# Varying a nanobody against the transcriptional activator FeaR

Let's begin with a leucine. It sits on a loop between helices in our target, the transcriptional activator FeaR from Klebsiella pneumoniae, in a site that mixes oily, aromatic and charged side chains. What should a binder offer such a surface?

Here is the target: MRPVLHQRDPAPSRREKQFQKIIALIDASIQSEHLRPEWLASETGMSVRSLYRLFADQGLVVAQYIKNRRLDLCAQALQNVHDDEKLAGIGYRWGFSDHSHFSTAFKQRFGVTPGEYRKRCR

And here is our starting binder, a nanobody of 118 residues: EVQLVESGGGLVQPGGSLRLSCAASGFFFQFYDMSWVRQAPGKGLEWIGRIFAGGTTAYNPSLQSLVTISRDNSKNTLYLQMNSLRAEDTATYYCARIRYGTLAFDYWGQGTTVTVSS

The two are predicted to dock like this:
């Protein structure tokens, strides 16, 4: 049972607007391998600590959010039966710089390797 | 306050179909993986499946042919479609939120009851 972490702050919605802008920037940059929390903080004019706190206020971890978004997009790409791109290429397309890291992270999230996943979708 | 409210349960004939809904509020639904779980009378919890934030699904292999999990992030709603229902599918059905970045459930709904009977 989670405590009352989501009790609303009576101050203006400035933090909510800032959070939504950061989400939009992540989505716009998701294919770039240089999208990391440090880069994101620099682009939005805040400290890395403030960036992590802003996500924590929403119950999220920014680095994990970026990784999960990339993995979900990889899974969508693997579902496309007309896409014969190599598995390493799919990871690189969605911002992973290392195929081994991609494969391990994919399996941790989905329970199967990218190759097993694609085969299951065909 | 995080809330998950299931609906759509009721009496259905064997061979019938039913779609359950789970209305989510109090959190950013689109970022969370979600799950359906059921409990037949007198039995333990049985995991039905998981839908990831991006829409990918994973199912309990014994139920995979009978169920489809979907979500509509614009409506903050999780769905469970059940087909070809049998008496053993009689149960209380729960939706559950998966704690971000984990495999653990951190919030549950109150459940909706499905009875499969003539």
């Amino acid at each position: 049972m989670r405590p009352v972490l989501h009790q609303r702050d009576p101050a203006p919605s400035r933090r909510e607007k800032q959070f939504q802008k950061i989400i939009a920037l992540i989505d716009a940059s998701i294919q770039s391998e240089h999208l990391r929390p440090e880069w994101l903080a620099s682009e939005t004019g805040m400290s890395v600590r403030s960036l992590y706190r802003l996500f924590a206020d929403q119950g999220l971890v920014v680095a994990q959010y970026i990784k999960n978004r990339r993995l979900d997009l990889c899974a969508q790409a693997l579902q496309n039966v007309h896409d014969d791109e190599k598995l390493a290429g799919i990871g690189y397309r969605w911002g992973f710089s290392d195929h081994s890291h991609f494969s391990t992270a994919f399996k941790q999230r989905f329970g199967v390797t990218p190759g097993e996943y694609r085969k299951r979708c065909r | 306050e995080v809330q998950l409210v299931e609906s759509g349960g009721g009496l259905v004939q064997p061979g019938g179909s039913l779609r359950l809904s789970c209305a989510a509020s109090g959190f950013f639904f689109q970022f969370y993986d979600m799950s359906w779980v059921r409990q037949a009378p007198g039995k333990g919890l049985e995991w039905i499946g998981r839908i990831f934030a991006g829409g990918t699904t994973a199912y309990n292999p014994s139920l995979q042919s009978l169920v489809t999990i979907s979500r509509d992030n614009s409506k903050n709603t999780l769905y469970l479609q059940m087909n070809s229902l049998r008496a053993e599918d009689t149960a209380t059905y729960y939706c559950a939120r998966i704690r971000y970045g984990t495999l653990a459930f951190d919030y549950w709904g109150q459940g909706t009851t499905v009875t499969v009977s003539s």

Numbering runs sequentially along each chain and follows no antibody scheme. Every structure and outcome here is computed, and none has been confirmed by experiment. Each mutant carries one substitution and is compared with the best design so far, which we'll call the template.

## 1. Arg99Leu

All told, the Arg99Leu mutant is predicted to bind the target more weakly. This CDR3 position trades a positive charge for a hydrocarbon, but neither version can be placed reliably on the target, so we have no contacts to explain the drop.

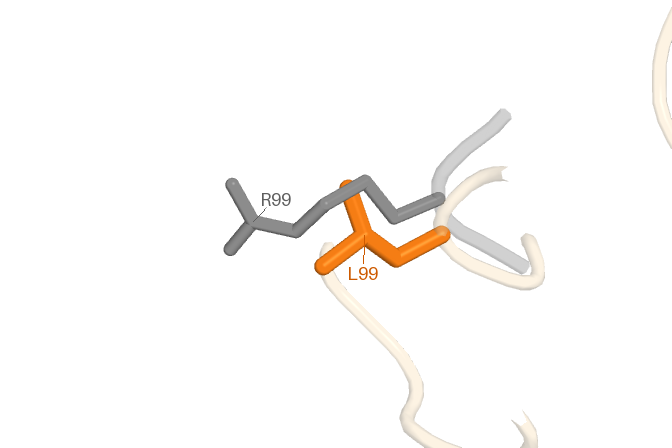
Arg99Leu, with the old binder laid onto the new pose, the old side chain gray and the new one orange; target residues, blue in these close-ups, are too distant to appear here. Only one of the repeated predictions is pictured each time, with dashes for its possible hydrogen bonds; the discussion ignores those that don't recur across predictions.

## 2. Gly26Val

With Gly26Val included, the binder is expected to track the template closely. CDR1 gains a branched side chain, the binding geometry stays uncertain, and we keep the starting design.

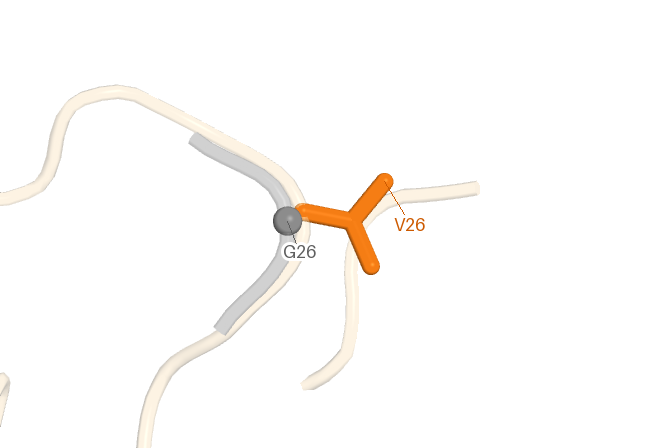
Gly26Val, with no target residue near enough to draw.

## 3. Asp106Ile

Asp106Ile appears detrimental to predicted binding. An acid in CDR3 becomes hydrophobic, but without a trustworthy pose before or after, the cause stays open. The aspartate remains.

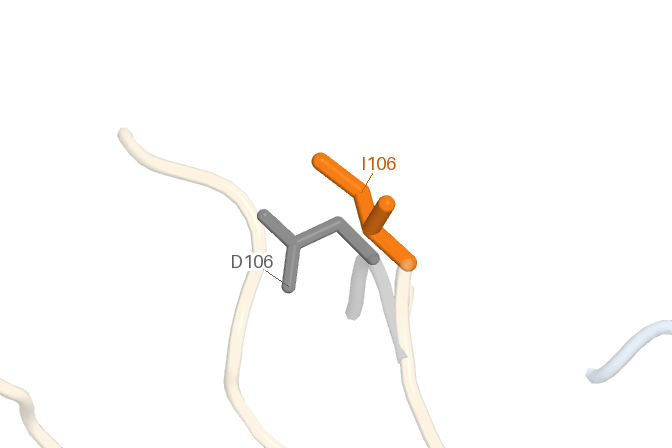
Asp106Ile, with the old binder laid onto the new pose and no target residue within drawing range.

## 4. Tyr32Phe

Overall, the Tyr32Phe mutant is predicted to bind far more strongly. We now have a credible pose, with this CDR1 ring resting against the target's Gly59 and Leu60, the leucine we began with. Only a hydroxyl has gone, which suggests that a polar tip is costly to bury here. This mutant becomes the template.

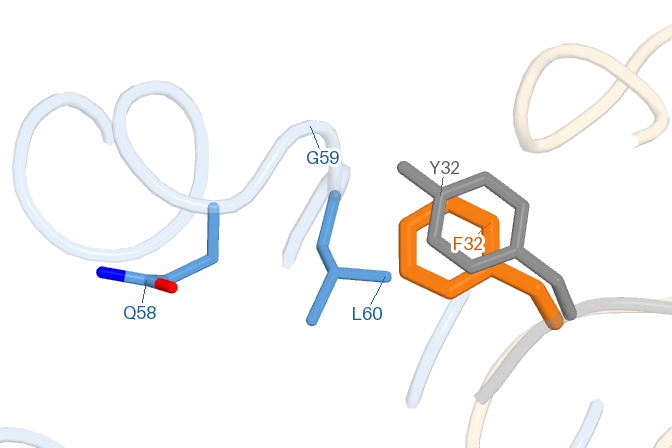
Tyr32Phe beside target residues Gln58, Gly59 and Leu60.

## 5. Phe52Met

As long as it carries Phe52Met, the binder is expected to underperform the template. Either side chain at this CDR2 position meets the target's Arg109 and Phe110, but the binder's Gly54 loses its backbone hydrogen bond to target Gln76. Perhaps the rigid ring holds the loop in place better. We keep it.

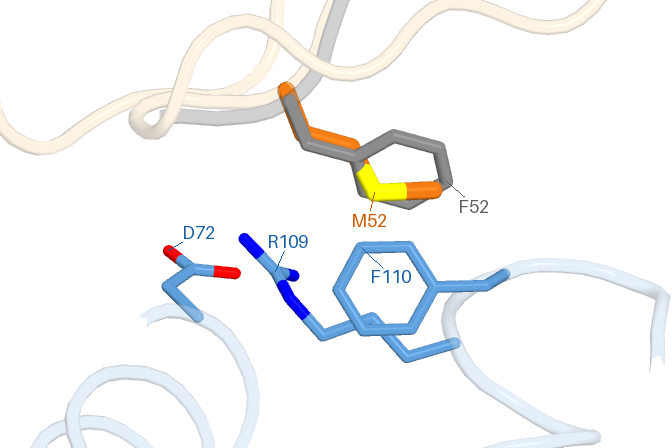
Phe52Met with the target's Asp72, Arg109 and Phe110.

## 6. Phe31Met

Phe31Met looks highly detrimental to computed binding. In CDR1, methionine reaches the same hydrophobic cluster as phenylalanine: target Phe19, Ile23, Leu60 and Tyr65. A slender chain probably fills that space less well, and the binder's Tyr100 also loses its hydrogen bond to target Asn68. The template stands.

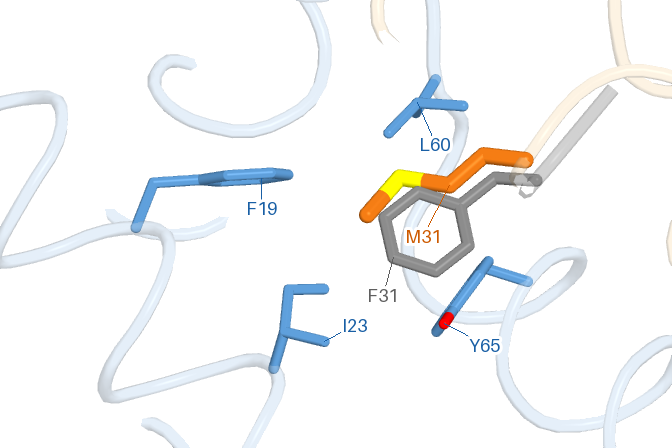
Phe31Met among target residues Phe19, Ile23, Leu60 and Tyr65.

## 7. Phe32Leu

All told, the Phe32Leu mutant is modelled as binding far more weakly. Where phenylalanine lies against target Gly59 and Leu60, leucine leaves us without a dependable pose. Being oily seems insufficient here, and the flat ring, which we retain, probably matters too.

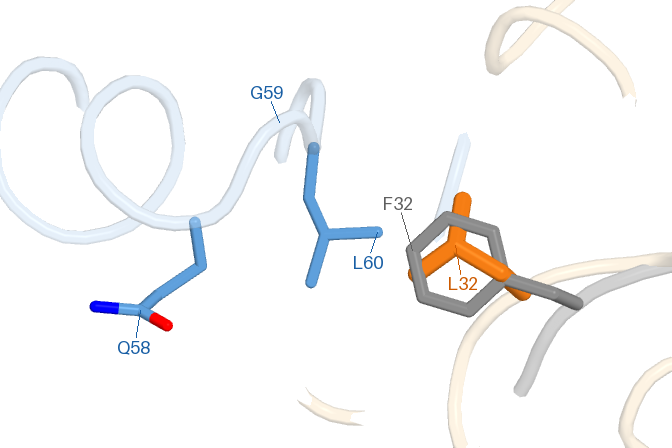
Phe32Leu near the target's Gln58, Gly59 and Leu60.

## 8. Tyr100Gln

With Tyr100Gln, the binder is predicted to fall short of the template. This CDR3 residue still contacts target Leu60, Gln64 and Tyr65, but its hydrogen bond moves from target Asn68 to the backbone of Val61. The new bond apparently cannot replace the old bond and the ring together, so tyrosine stays.

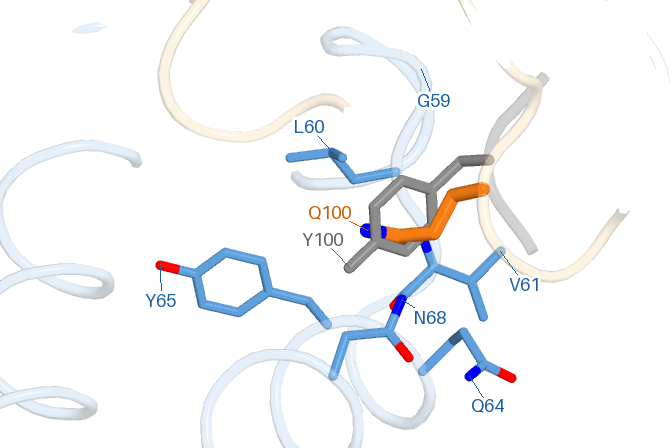
Tyr100Gln with target residues including Leu60, Val61, Gln64, Tyr65 and Asn68.

## 9. Gly54Tyr

Gly54Tyr appears very damaging to predicted binding. In CDR2, glycine's backbone hydrogen-bonds to target Asp72 and Gln76. Tyrosine instead bonds to the target's Tyr65 and Arg69 and leans on Arg69 and Asp72. Those new contacts seem a poor exchange for a close backbone approach, and we keep glycine.

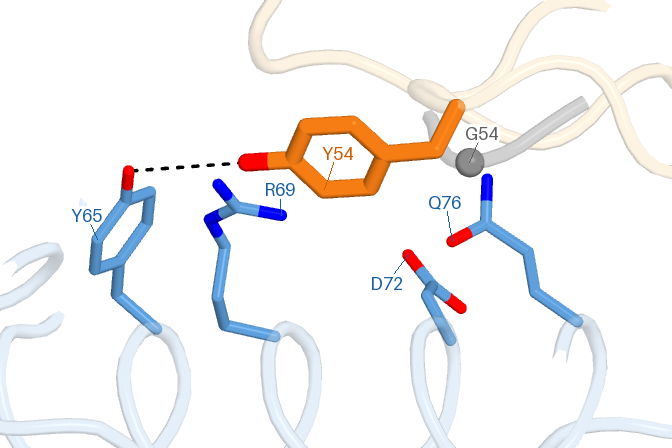
Gly54Tyr beside the target's Tyr65, Arg69, Asp72 and Gln76.

## 10. Phe28Tyr

On balance, the Phe28Tyr mutant is predicted to bind more strongly. This CDR1 ring keeps its packing against target Phe19 and Gln58 and adds a hydrogen bond to Gln20. The hydroxyl plausibly helps because it finds a partner without costing any packing. This is our new template.

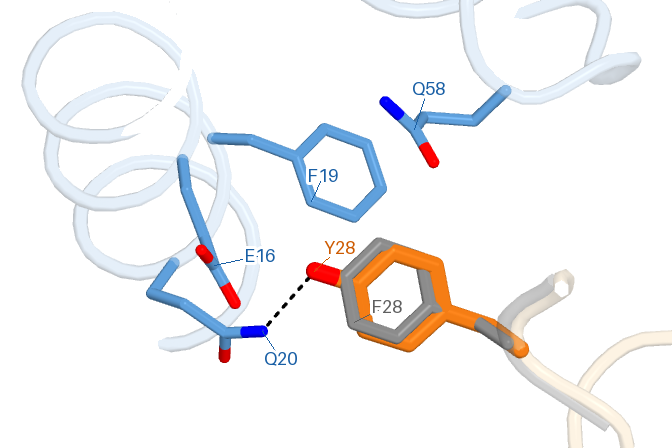
Phe28Tyr with target residues Glu16, Phe19, Gln20 and Gln58.

## 11. Ala53Tyr

As long as Ala53Tyr is included, the binder is expected to trail far behind the template. Alanine in CDR2 only grazes target Asp72 and Arg109, and with tyrosine no reliable pose emerges. There may simply be no room for a ring, so alanine stays.

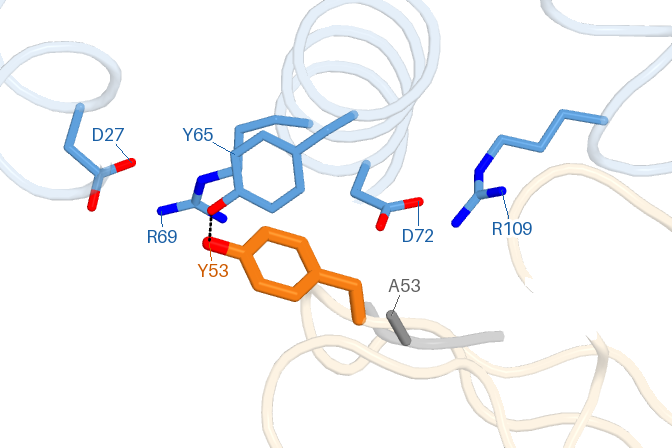
Ala53Tyr with the target's Asp27, Tyr65, Arg69, Asp72 and Arg109.

## 12. Tyr100Asp

Tyr100Asp looks severely detrimental to modelled binding. Aspartate keeps the hydrogen bond to target Asn68 and adds one to the Val61 backbone, but of tyrosine's packing against target Leu60, Val61, Gln64 and Tyr65, only Leu60 remains. The binder's Arg50 also comes near the target's similarly charged Arg109. Lost packing is the likelier culprit, and we keep tyrosine.

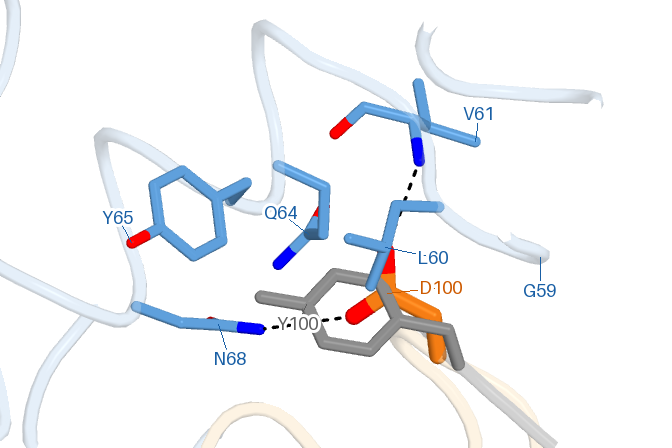
Tyr100Asp among target residues including Leu60, Val61 and Asn68.

## 13. Gly101Arg

All told, the Gly101Arg mutant is computed to bind far more weakly. This CDR3 glycine just brushes target Gln64, and arginine leaves the pose uncertain. Bulk, charge or an altered loop shape could be responsible, but the contacts cannot tell us which. The template is unchanged.

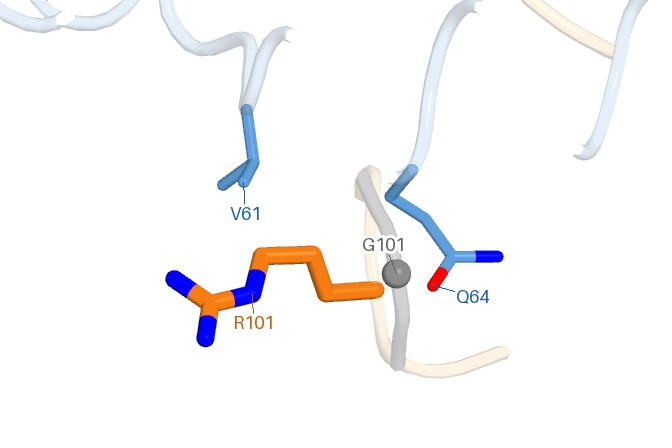
Gly101Arg near the target's Val61 and Gln64.

## 14. Tyr100Glu

With Tyr100Glu in place, the binder is predicted to underperform the template. Glutamate contacts target Leu60 and Gln64 and hydrogen-bonds to the backbones of Val61 and Tyr65, but gives up some packing and the Asn68 bond. Binder Arg50 again approaches target Arg109. Glutamate's longer reach may explain why it suffers less than aspartate, but tyrosine stays.

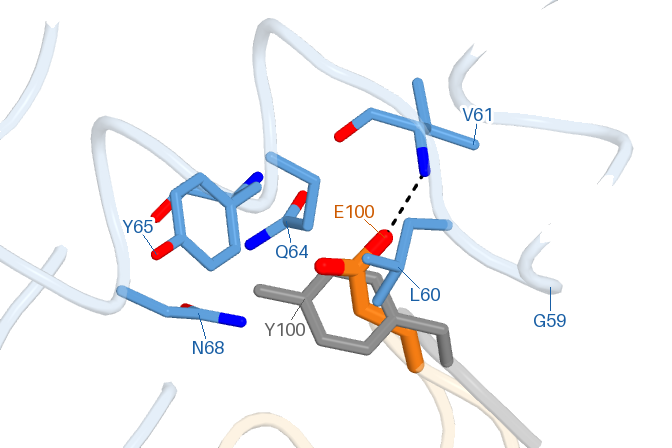
Tyr100Glu with target residues including Leu60, Val61, Gln64 and Tyr65.

## 15. Tyr28Arg

Tyr28Arg appears strongly detrimental to predicted binding. Arginine still lies against target Phe19 and Gln58, and replaces the Gln20 hydrogen bond with one to Gln58 and a salt bridge to Glu16. Binder Arg50 nears target Arg109 here too. These contacts don't readily explain so large a loss, though ring shape may matter. We retain tyrosine.

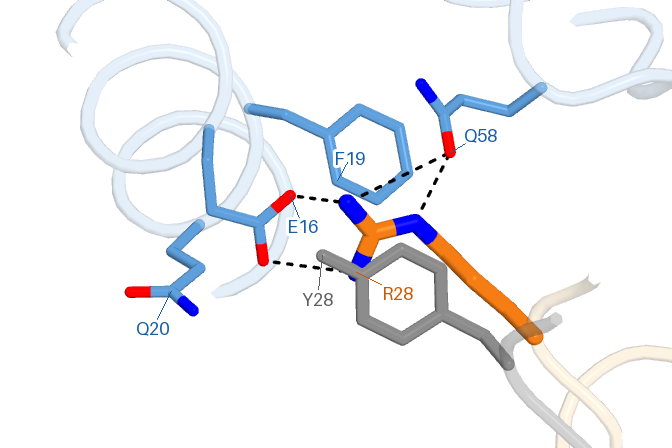
Tyr28Arg beside the target's Glu16, Phe19, Gln20 and Gln58.

## 16. Phe32Tyr

Overall, the Phe32Tyr mutant is predicted to bind far more weakly. Restoring the starting residue takes us from packing against target Gly59 and Leu60 back to an unresolved pose. The hydroxyl seems just as unwelcome on this template, so phenylalanine remains.

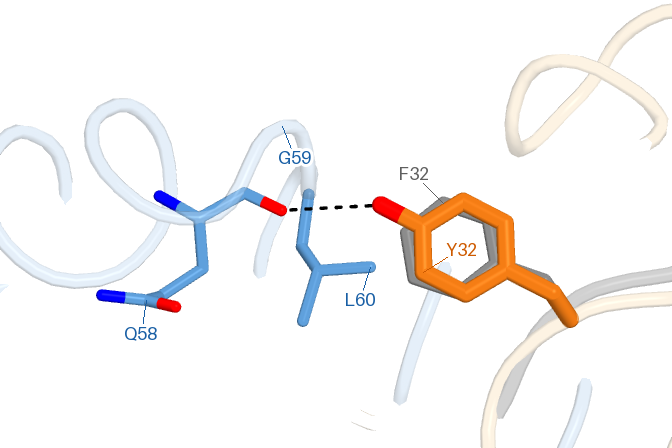
Phe32Tyr with target residues Gln58, Gly59 and Leu60.

## 17. Thr56Ala

As long as it carries Thr56Ala, the binder is expected to outbind the template. Threonine in CDR2 touches target Phe110 and Tyr117 and hydrogen-bonds to the latter, whereas alanine keeps only Phe110. Binder Arg50 also sits close to target Arg109, so that pairing alone is unlikely to explain the earlier losses. The contacts don't account for the gain, though a smaller residue may let the loop settle. We carry this substitution forward.

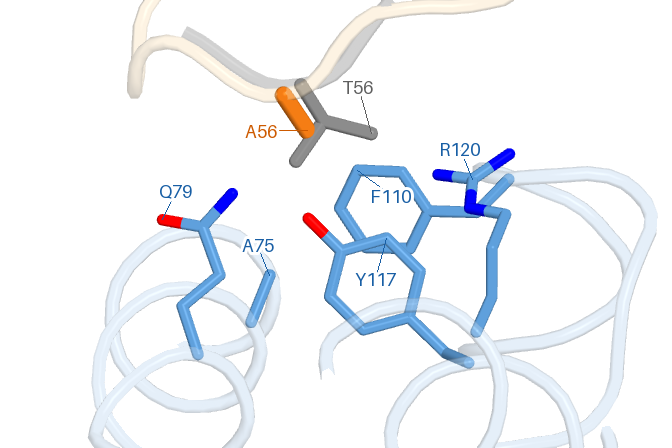
Thr56Ala with target residues including Phe110, Tyr117 and Arg120.

## 18. Gly54His

Gly54His looks detrimental to computed binding. The backbone hydrogen bonds to target Asp72 and Gln76 give way to packing against Asp72 and Phe110. The pose shifts, and the binder's Ala56 loses touch with target Phe110. As with tyrosine, a large side chain probably keeps the backbone away, so glycine stays.

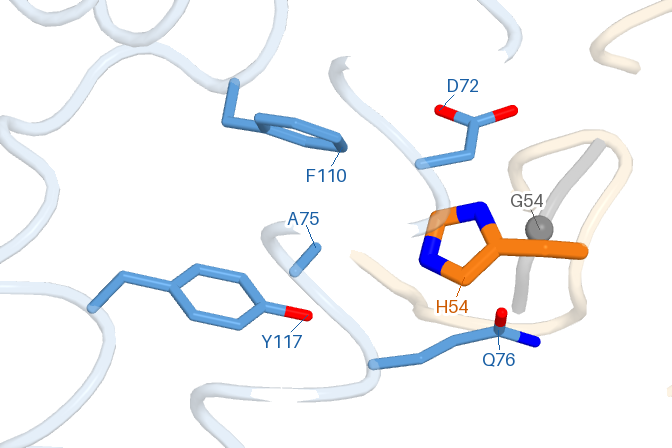
Gly54His among the target's Asp72, Ala75, Gln76, Phe110 and Tyr117.

## 19. Phe32Asn

All told, the Phe32Asn mutant is predicted to bind far more weakly. Packing against target Gly59 and Leu60 dwindles to a glancing contact with Leu60, and binder Tyr100 loses its hydrogen bond to target Asn68. Asparagine is presumably too small and polar for this patch, and we keep the template.

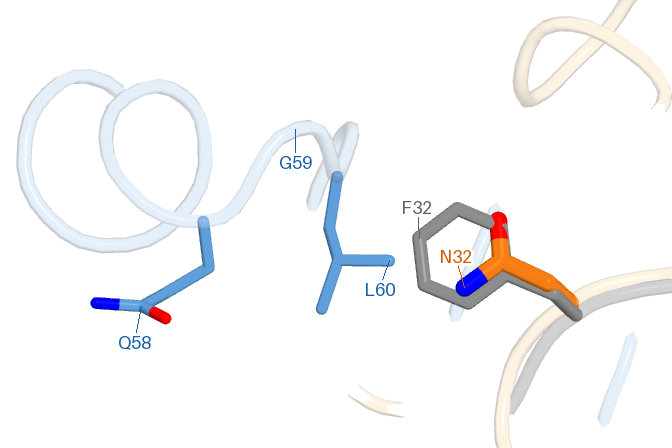
Phe32Asn near target residues Gln58, Gly59 and Leu60.

## What this target wants

Our best design combines Tyr32Phe, Phe28Tyr and Thr56Ala. It has a confidently modelled interface and is predicted to bind far better than the start.

Here is its sequence: EVQLVESGGGLVQPGGSLRLSCAASGFYFQFFDMSWVRQAPGKGLEWIGRIFAGGATAYNPSLQSLVTISRDNSKNTLYLQMNSLRAEDTATYYCARIRYGTLAFDYWGQGTTVTVSS

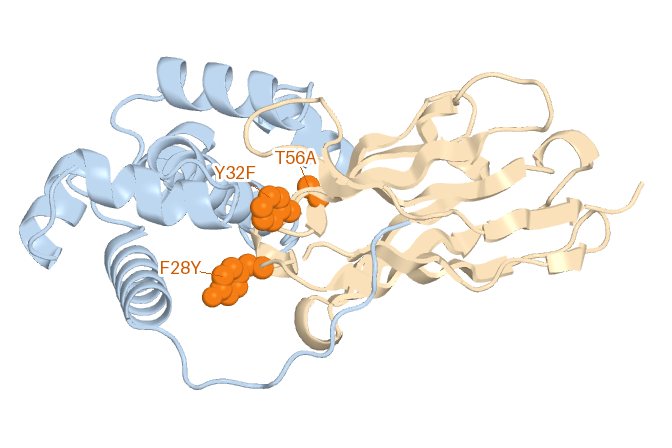
The whole final complex, with the target pale blue, the binder pale orange and the side chains that differ from the start as orange spheres.

The predictions favor a set of aromatic rings around the target's Leu60. The binder's Phe32 covers that leucine and the neighboring Gly59, and tyrosine, leucine and asparagine all fare far worse there. Binder Phe31 occupies the target's cluster of Phe19, Ile23, Leu60 and Tyr65, while binder Tyr100 combines broad packing with a hydrogen bond to target Asn68. Tyrosine is also preferred at binder position 28, against target Phe19 and Gln58, although its hydrogen bond to Gln20 is absent from the final model.

In CDR2, the predictions favor one ring and then small residues. Binder Phe52 rests against target Arg109 and Phe110, binder Gly54 offers its backbone to target Asp72 and Gln76, and alanine suits binder positions 53 and 56. The target's Arg109 also forms a salt bridge with binder Asp33 and lies near binder Arg50, though no mutant tests either partner.

What the predictions discourage is adding bulk at binder positions 53, 54 and 101, or trading the interface rings for aliphatic, polar or charged chains, even when the trade brings a new hydrogen bond or salt bridge.